# Side-chain changes in a nanobody against a bacterial Helicase/UvrB N-terminal domain-containing protein

The target, a bacterial Helicase/UvrB N-terminal domain-containing protein or possibly one domain of it: MKSTKRIDKVIIVINEAHLLLTEQQEIIKNKFNNKHYDYENLSVPMGGWNLEQMEDEVQKIKNDPHCNHVVFVSPIPYMIKRLSYISGYAHIDHCRLANGPLVGNNTFVYVFHNDKREKKELPNGKIIQAIAKTGWQLV

The starting nanobody: DVQLQESGGGLVQAGGSLRLSCAASGSLLNAISVGWWRQAPGKEREFVARIIFADWIDLADSVKGRFTISIDSAENTLALQMNRLKPEDTAVYYCFANYRRKYWGQGTQVTVSS

Co-folded model of the target and the binder:
């Protein structure tokens, strides 16, 4: 009779010009450790989104009946704020109880972070500090 | 737009083997996941096999040990090797790729006779 089966989703928010690094892929696989989750990209246009566009994306996620894990590879402060709105439910650490319905806001927000920097020589000879290719953490 | 084209379907006796192939117009290694679904007459489309992040393989329980999924990066094709086929494997098999959105092939018929 019941036709709807809830499946956890991992939504990867990333700029359309970028691909996940191998280290980032491994971190995601280890973090969620479930091949059966629905993994998808949310590609951010090169020029970004305005507030209305960001809110549209927020609403799509919030109205999704799945347990949504939103992974920001390209951090977007507005969306992080909007999607973390009910993160004050400290005792809820997963989207569904065993064999039970989803509880409350079922969206969890994660952000890739890297403390490491490396010096990089640009084609014009200028030296800049860039985020290292390794040392990623998912927080 | 990404285009997906399946091939390799056909009629085979139970216990036999078939190899399906899916050619893609975009690089399969750039998709977040690629895979195969199937649909038997009168049933909903069901998951068969997929590769996530180019190397994380997921197989439906009903095909584990019998089916193998792989990407040929040189040919940019997705393959499904189907061994020890059963009549219940009879279905239209669809290639699937998830880039920035989900793309489906037109399907290829697999018929397994007893």

Residues are numbered sequentially along each chain, without an antibody numbering scheme. The nanobody's CDR2 lies against a target helix carrying Gln25, Ile28 and Lys29, the loop from Asn33 to His36, and Tyr39 on the following strand. CDR1 and CDR3 meet that strand too, and reach the target's Leu19 and Glu16, respectively.

All structures and binding outcomes here are computed predictions, not measurements. Each variant is built from and compared with the reference, the best design up to that point.

## Ile52Asp

What happens when a hydrophobic CDR2 side chain becomes an acid? The result is a large predicted loss. Ile52 rests against the target's Lys35 and Tyr39, while the variant cannot be reliably placed on the target. Although the lysine offers an opposite charge, a carboxylate is probably a poor match for its hydrocarbon stem and the tyrosine ring.

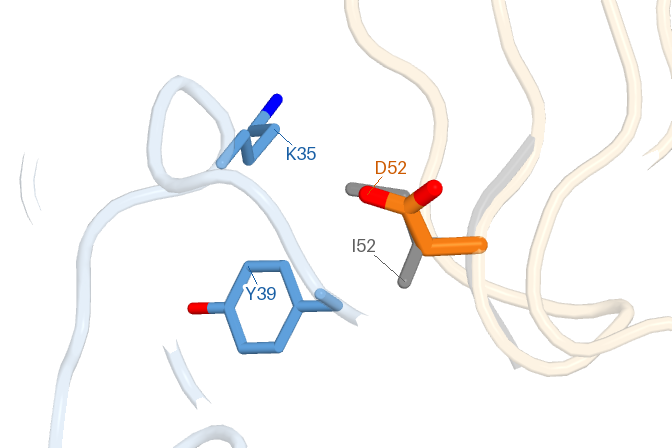
Ile52Asp, laid onto the reference pose near target Lys35 and Tyr39, with the old side chain gray, the new one orange and target residues blue. In every panel, a dashed line is a polar contact in that particular model; the discussion ignores those that don't recur across predictions.

## Arg50Glu and Lys102His

How does a charge reversal in CDR2 combine with a histidine in CDR3? The predicted effect is about neutral, so the reference stays.

Arg50 hydrogen-bonds to the backbone of target Lys35 and Tyr37, whereas Glu50 forms a salt bridge with target Lys2, which framework Phe47 now touches too. Lys102 has no consistent partner, and His102 only grazes target Glu40. Phe53 loses target Leu20, and Asp55 is no longer near the like charge of target Glu26. Gains and losses may simply cancel.

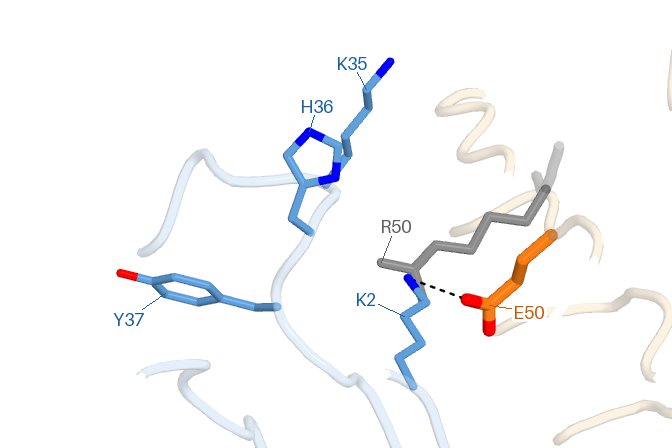
Arg50Glu with target Lys2, Lys35, His36 and Tyr37.

## Ile32Lys and Phe53Leu

What about a charge in CDR1 together with a smaller hydrophobe in CDR2? This pair is expected to hurt badly. Ile32 lies along target Tyr39, Glu40 and Asn41, and Phe53 fits among target Ile12, Leu20, Gln25, Ile28, Lys29 and Tyr39. No dependable binding geometry emerges for the variant. Leucine may underfill the ring's space, or lysine may disturb the strand contact; the two effects cannot be separated.

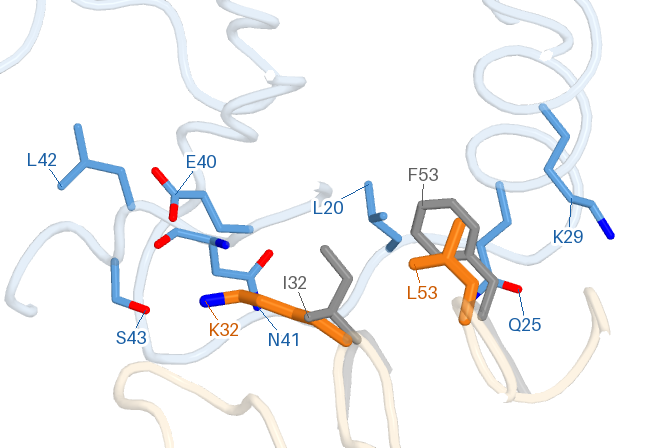
Ile32Lys and Phe53Leu, laid onto the reference pose near target Leu20, Gln25, Lys29 and Glu40 to Ser43.

## Ile32Pro and Asp55Asn

Can CDR1 take a proline while CDR2 gives up an acid? The predicted effect is negative. Proline constrains the backbone where Ile32 meets the target strand. Asparagine removes Asp55's possible repulsion from target Glu26, but also the charge behind its salt bridge with target Lys29. The variant's placement is uncertain, and either change could be responsible.

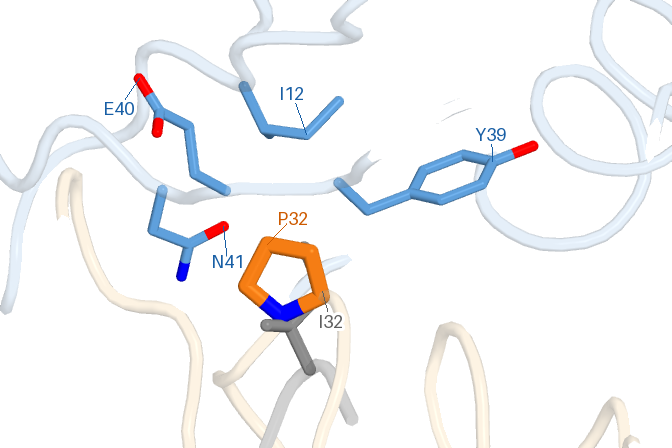
Ile32Pro with target Ile12, Tyr39, Glu40 and Asn41.

## Asp55His and Tyr99Asn

And if that acid becomes histidine, alongside a smaller polar residue in CDR3? The pair brings a predicted loss. Histidine cannot reproduce Asp55's salt bridge with target Lys29, while Tyr99 only brushes target Asn41. Losing the bridge is a plausible cause, but neither change is isolated and the new contacts are unresolved.

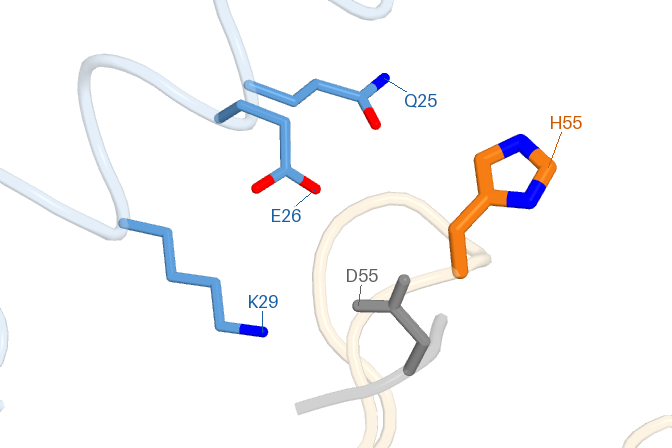
Asp55His with target Gln25, Glu26 and Lys29.

## Ile52Val

Does a single carbon matter at this CDR2 position? Removing it is expected to hurt, though less than introducing aspartate. Valine stays hydrophobic but may not reach as well toward target Lys35 and Tyr39. With no trustworthy model of the complex, we can only infer that both size and nonpolar character count.

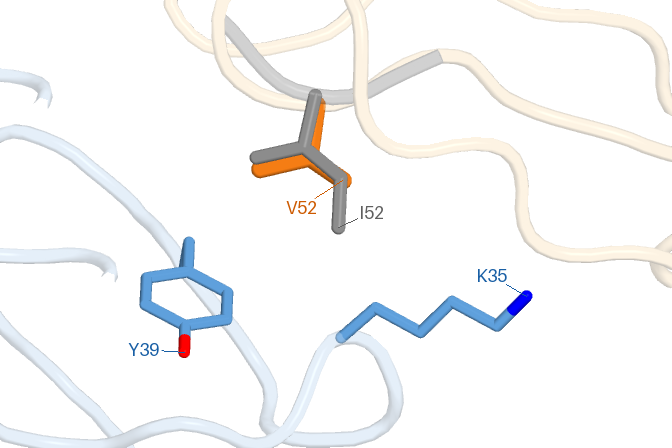
Ile52Val with target Lys35 and Tyr39.

## Asn98Arg

What does a long, positive side chain do here in CDR3? Its predicted effect is negative. Asn98 hydrogen-bonds to the backbone of target Tyr39, and the arginine variant has no well-defined placement. A short amide probably suits that close approach better, even with target Glu40 next along the strand.

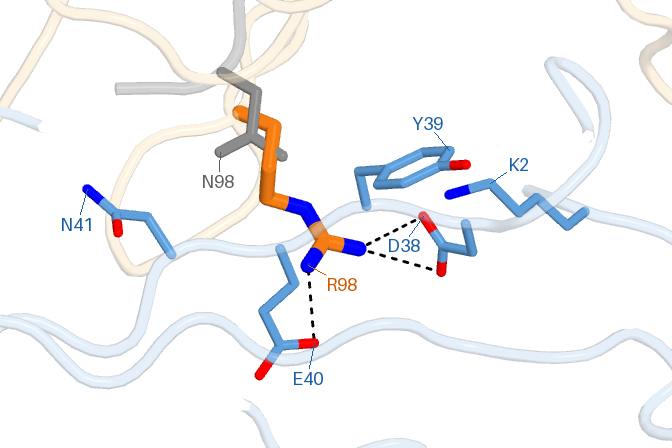
Asn98Arg with target Lys2 and Asp38 to Asn41.

## Ile52Trp and Trp56Leu

Can the bulk of a tryptophan move to another CDR2 position? The exchange gives a large predicted loss. Trp56 spreads across target Lys29, Asn33, Asn34, Lys35 and Tyr39, sharing the last two with Ile52. The variant's orientation is unresolved. Trp52 may crowd the site, Leu56 may cover too little of it, or both.

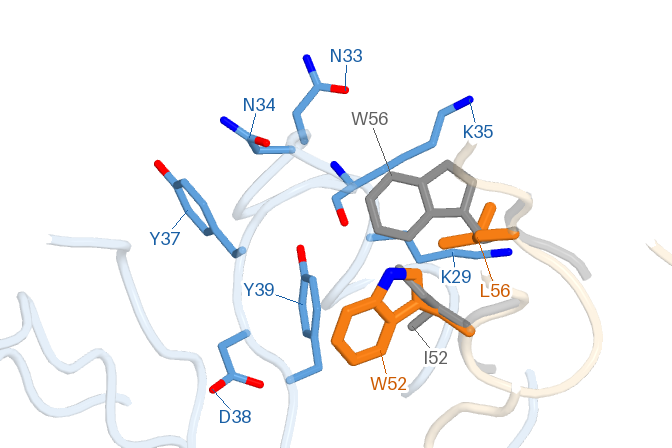
Ile52Trp and Trp56Leu, laid onto the reference pose near target Lys29, Asn33 to Lys35 and Tyr37 to Tyr39.

## Asp58Glu

What if a CDR2 acid keeps its charge but grows longer? A loss is predicted. Asp58 sits against target Lys35 and hydrogen-bonds to target His36. Glutamate's contacts cannot be established, but its extra methylene may carry the carboxylate past the best position for that bond.

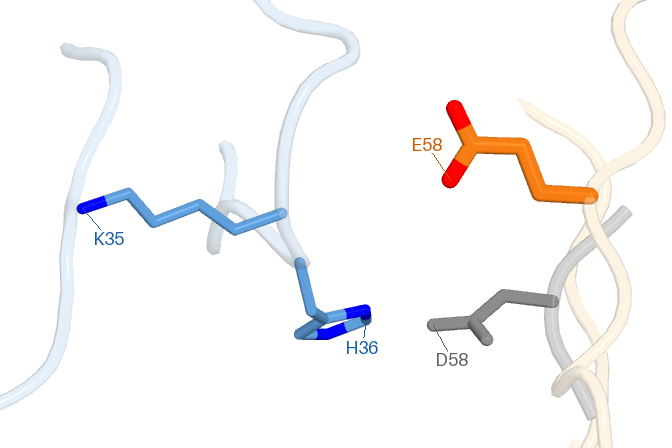
Asp58Glu with target Lys35 and His36.

## Phe53Asn

How does a small amide fare in place of this CDR2 ring? The predicted effect is strongly negative, and the variant finds no convincing fit. Asparagine offers little nonpolar surface to target Ile12, Leu20, Ile28 and Tyr39. Made alone, this change shows that the prediction depends on position 53, probably because the ring fills a largely hydrophobic patch.

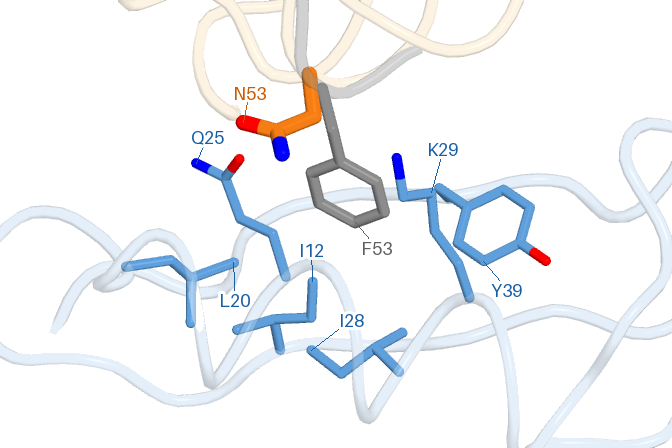
Phe53Asn, laid onto the reference pose near target Ile12, Leu20, Gln25, Ile28, Lys29 and Tyr39.

## Tyr99Ala

What follows from trimming a CDR3 ring to a methyl group? There is a large predicted gain, and this variant becomes the reference.

Where Tyr99 only skims target Asn41, Ala99 makes a backbone hydrogen bond to it. The binder's Asn98 now touches target Glu40, and Lys102 forms a salt bridge with that acid, although Arg100 loses contact with target Ser43. Removing the ring may let CDR3 settle against the strand. The earlier Tyr99Asn also removed it, but brought a different side chain and came with Asp55His.

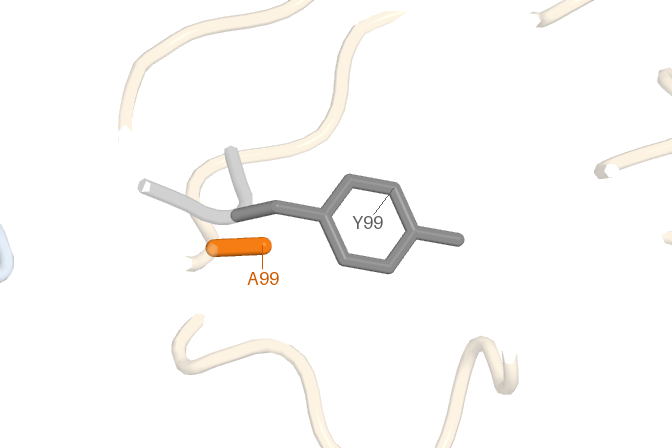
Tyr99Ala, with no target residue close enough to be drawn.

## Arg50Glu and Lys102His with Ala99

What does this pair do with Ala99 in place? Here it is expected to help, and both changes join the reference.

Position 50 trades hydrogen bonds to the backbone of target Lys35, His36 and Tyr37 for a salt bridge with target Lys2. His102 replaces lysine's salt bridge to target Glu40 with a hydrogen bond and close packing. Framework Trp37 gains target Met1 and Lys2, and Phe47 gains Lys2. Meanwhile, Ile32 and Phe53 lose target Ile12, and Ile52 loses target Tyr39.

Ala99 may position CDR3 so that histidine engages the acid it previously only grazed. Neither change can be credited alone, but the pair's predicted value clearly depends on its background.

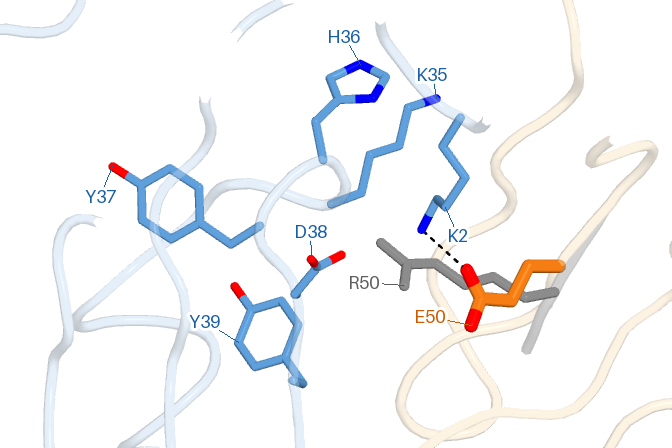
Arg50Glu with target Lys2 and Lys35 to Tyr39.

## Trp56Ser

Can serine stand in for the CDR2 tryptophan? The predicted loss is large. Trp56 still spans target Lys29, Asn33 to Lys35 and Tyr39, and without it the nanobody has no reliable placement. Serine presumably leaves the lysine stems and tyrosine ring uncovered.

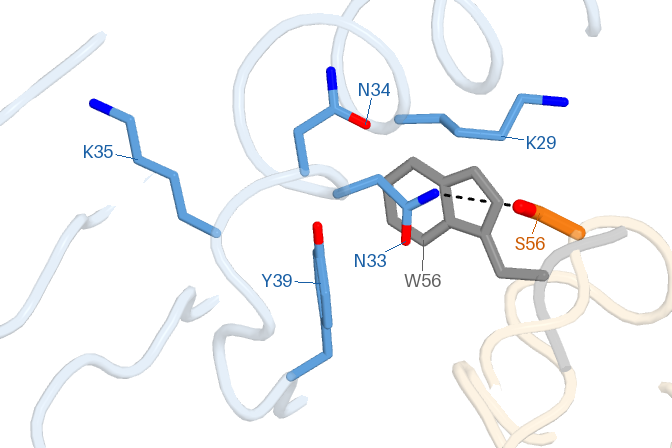
Trp56Ser with target Lys29, Asn33, Asn34, Lys35 and Tyr39.

## Trp56Asp and Arg100Ser

What about an acid at that position, with a shorter side chain in CDR3? Together they are expected to hurt severely. Aspartate lacks Trp56's broad face, and serine cannot keep Arg100's salt bridge with target Glu16 or match its reach toward target Ser43. The new contacts are unknown. Losing tryptophan could be enough, given Trp56Ser, so arginine's share remains unclear.

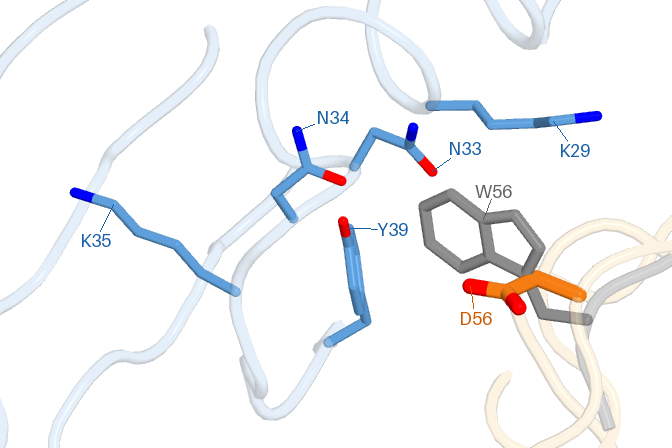
Trp56Asp with target Lys29, Asn33, Asn34, Lys35 and Tyr39.

## Ile32Trp and Phe53Val

Can a larger CDR1 hydrophobe balance a smaller one in CDR2? The predicted effect is sharply negative, and the complex is poorly defined. Valine probably cannot cover target Gln25, Ile28, Lys29 and Tyr39 as Phe53 does, and tryptophan may crowd Ile32's place along the strand. Either could account for the outcome.

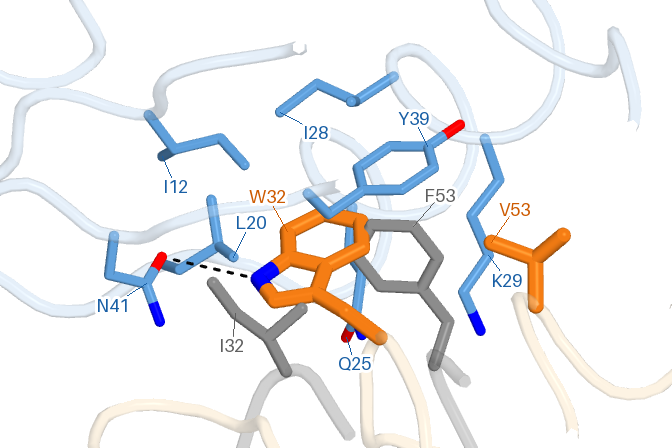
Ile32Trp and Phe53Val with target Ile12, Leu20, Gln25, Ile28, Lys29, Tyr39 and Asn41.

## What this target wants from a binder

The best design carries Arg50Glu, Tyr99Ala and Lys102His: DVQLQESGGGLVQAGGSLRLSCAASGSLLNAISVGWWRQAPGKEREFVAEIIFADWIDLADSVKGRFTISIDSAENTLALQMNRLKPEDTAVYYCFANARRHYWGQGTQVTVSS

It shows a large predicted gain over the start, with moderate confidence in its modelled interface.

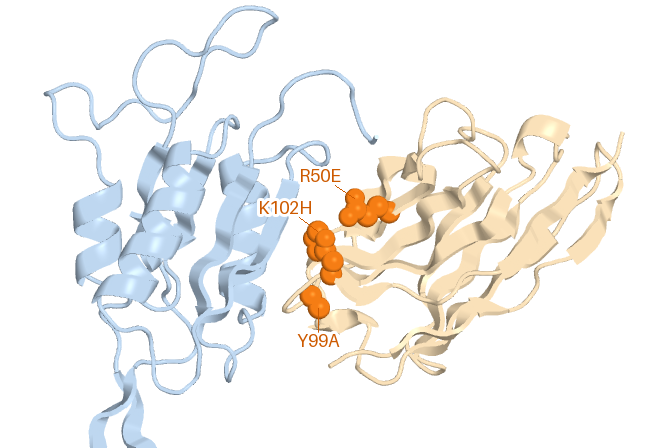
The whole final complex, with the target pale blue, the binder pale orange and side chains that differ from the start as orange spheres.

The predictions favor a hydrophobic CDR2 core: Phe53 against the target's helix and Tyr39, Trp56 across its Lys29 and the adjoining loop, and Ile52 beside its Lys35. Around this core they favor short, closely fitted polar groups, with Asp58 at target His36 and Asn98 at the backbone of target Tyr39.

They also favor a small alanine at position 99, whose backbone bonds to target Asn41. On that background, Glu50 and His102 are favored as a pair, facing target Lys2 and Glu40. Ile32 on the strand and the salt bridges from Asp55 to target Lys29 and Arg100 to target Glu16 seem worth keeping, though none is tested alone.

The changes to avoid, by these predictions, are shrinking the core or making it polar, lengthening the side chains at 58 and 98, and restoring the tyrosine ring at 99.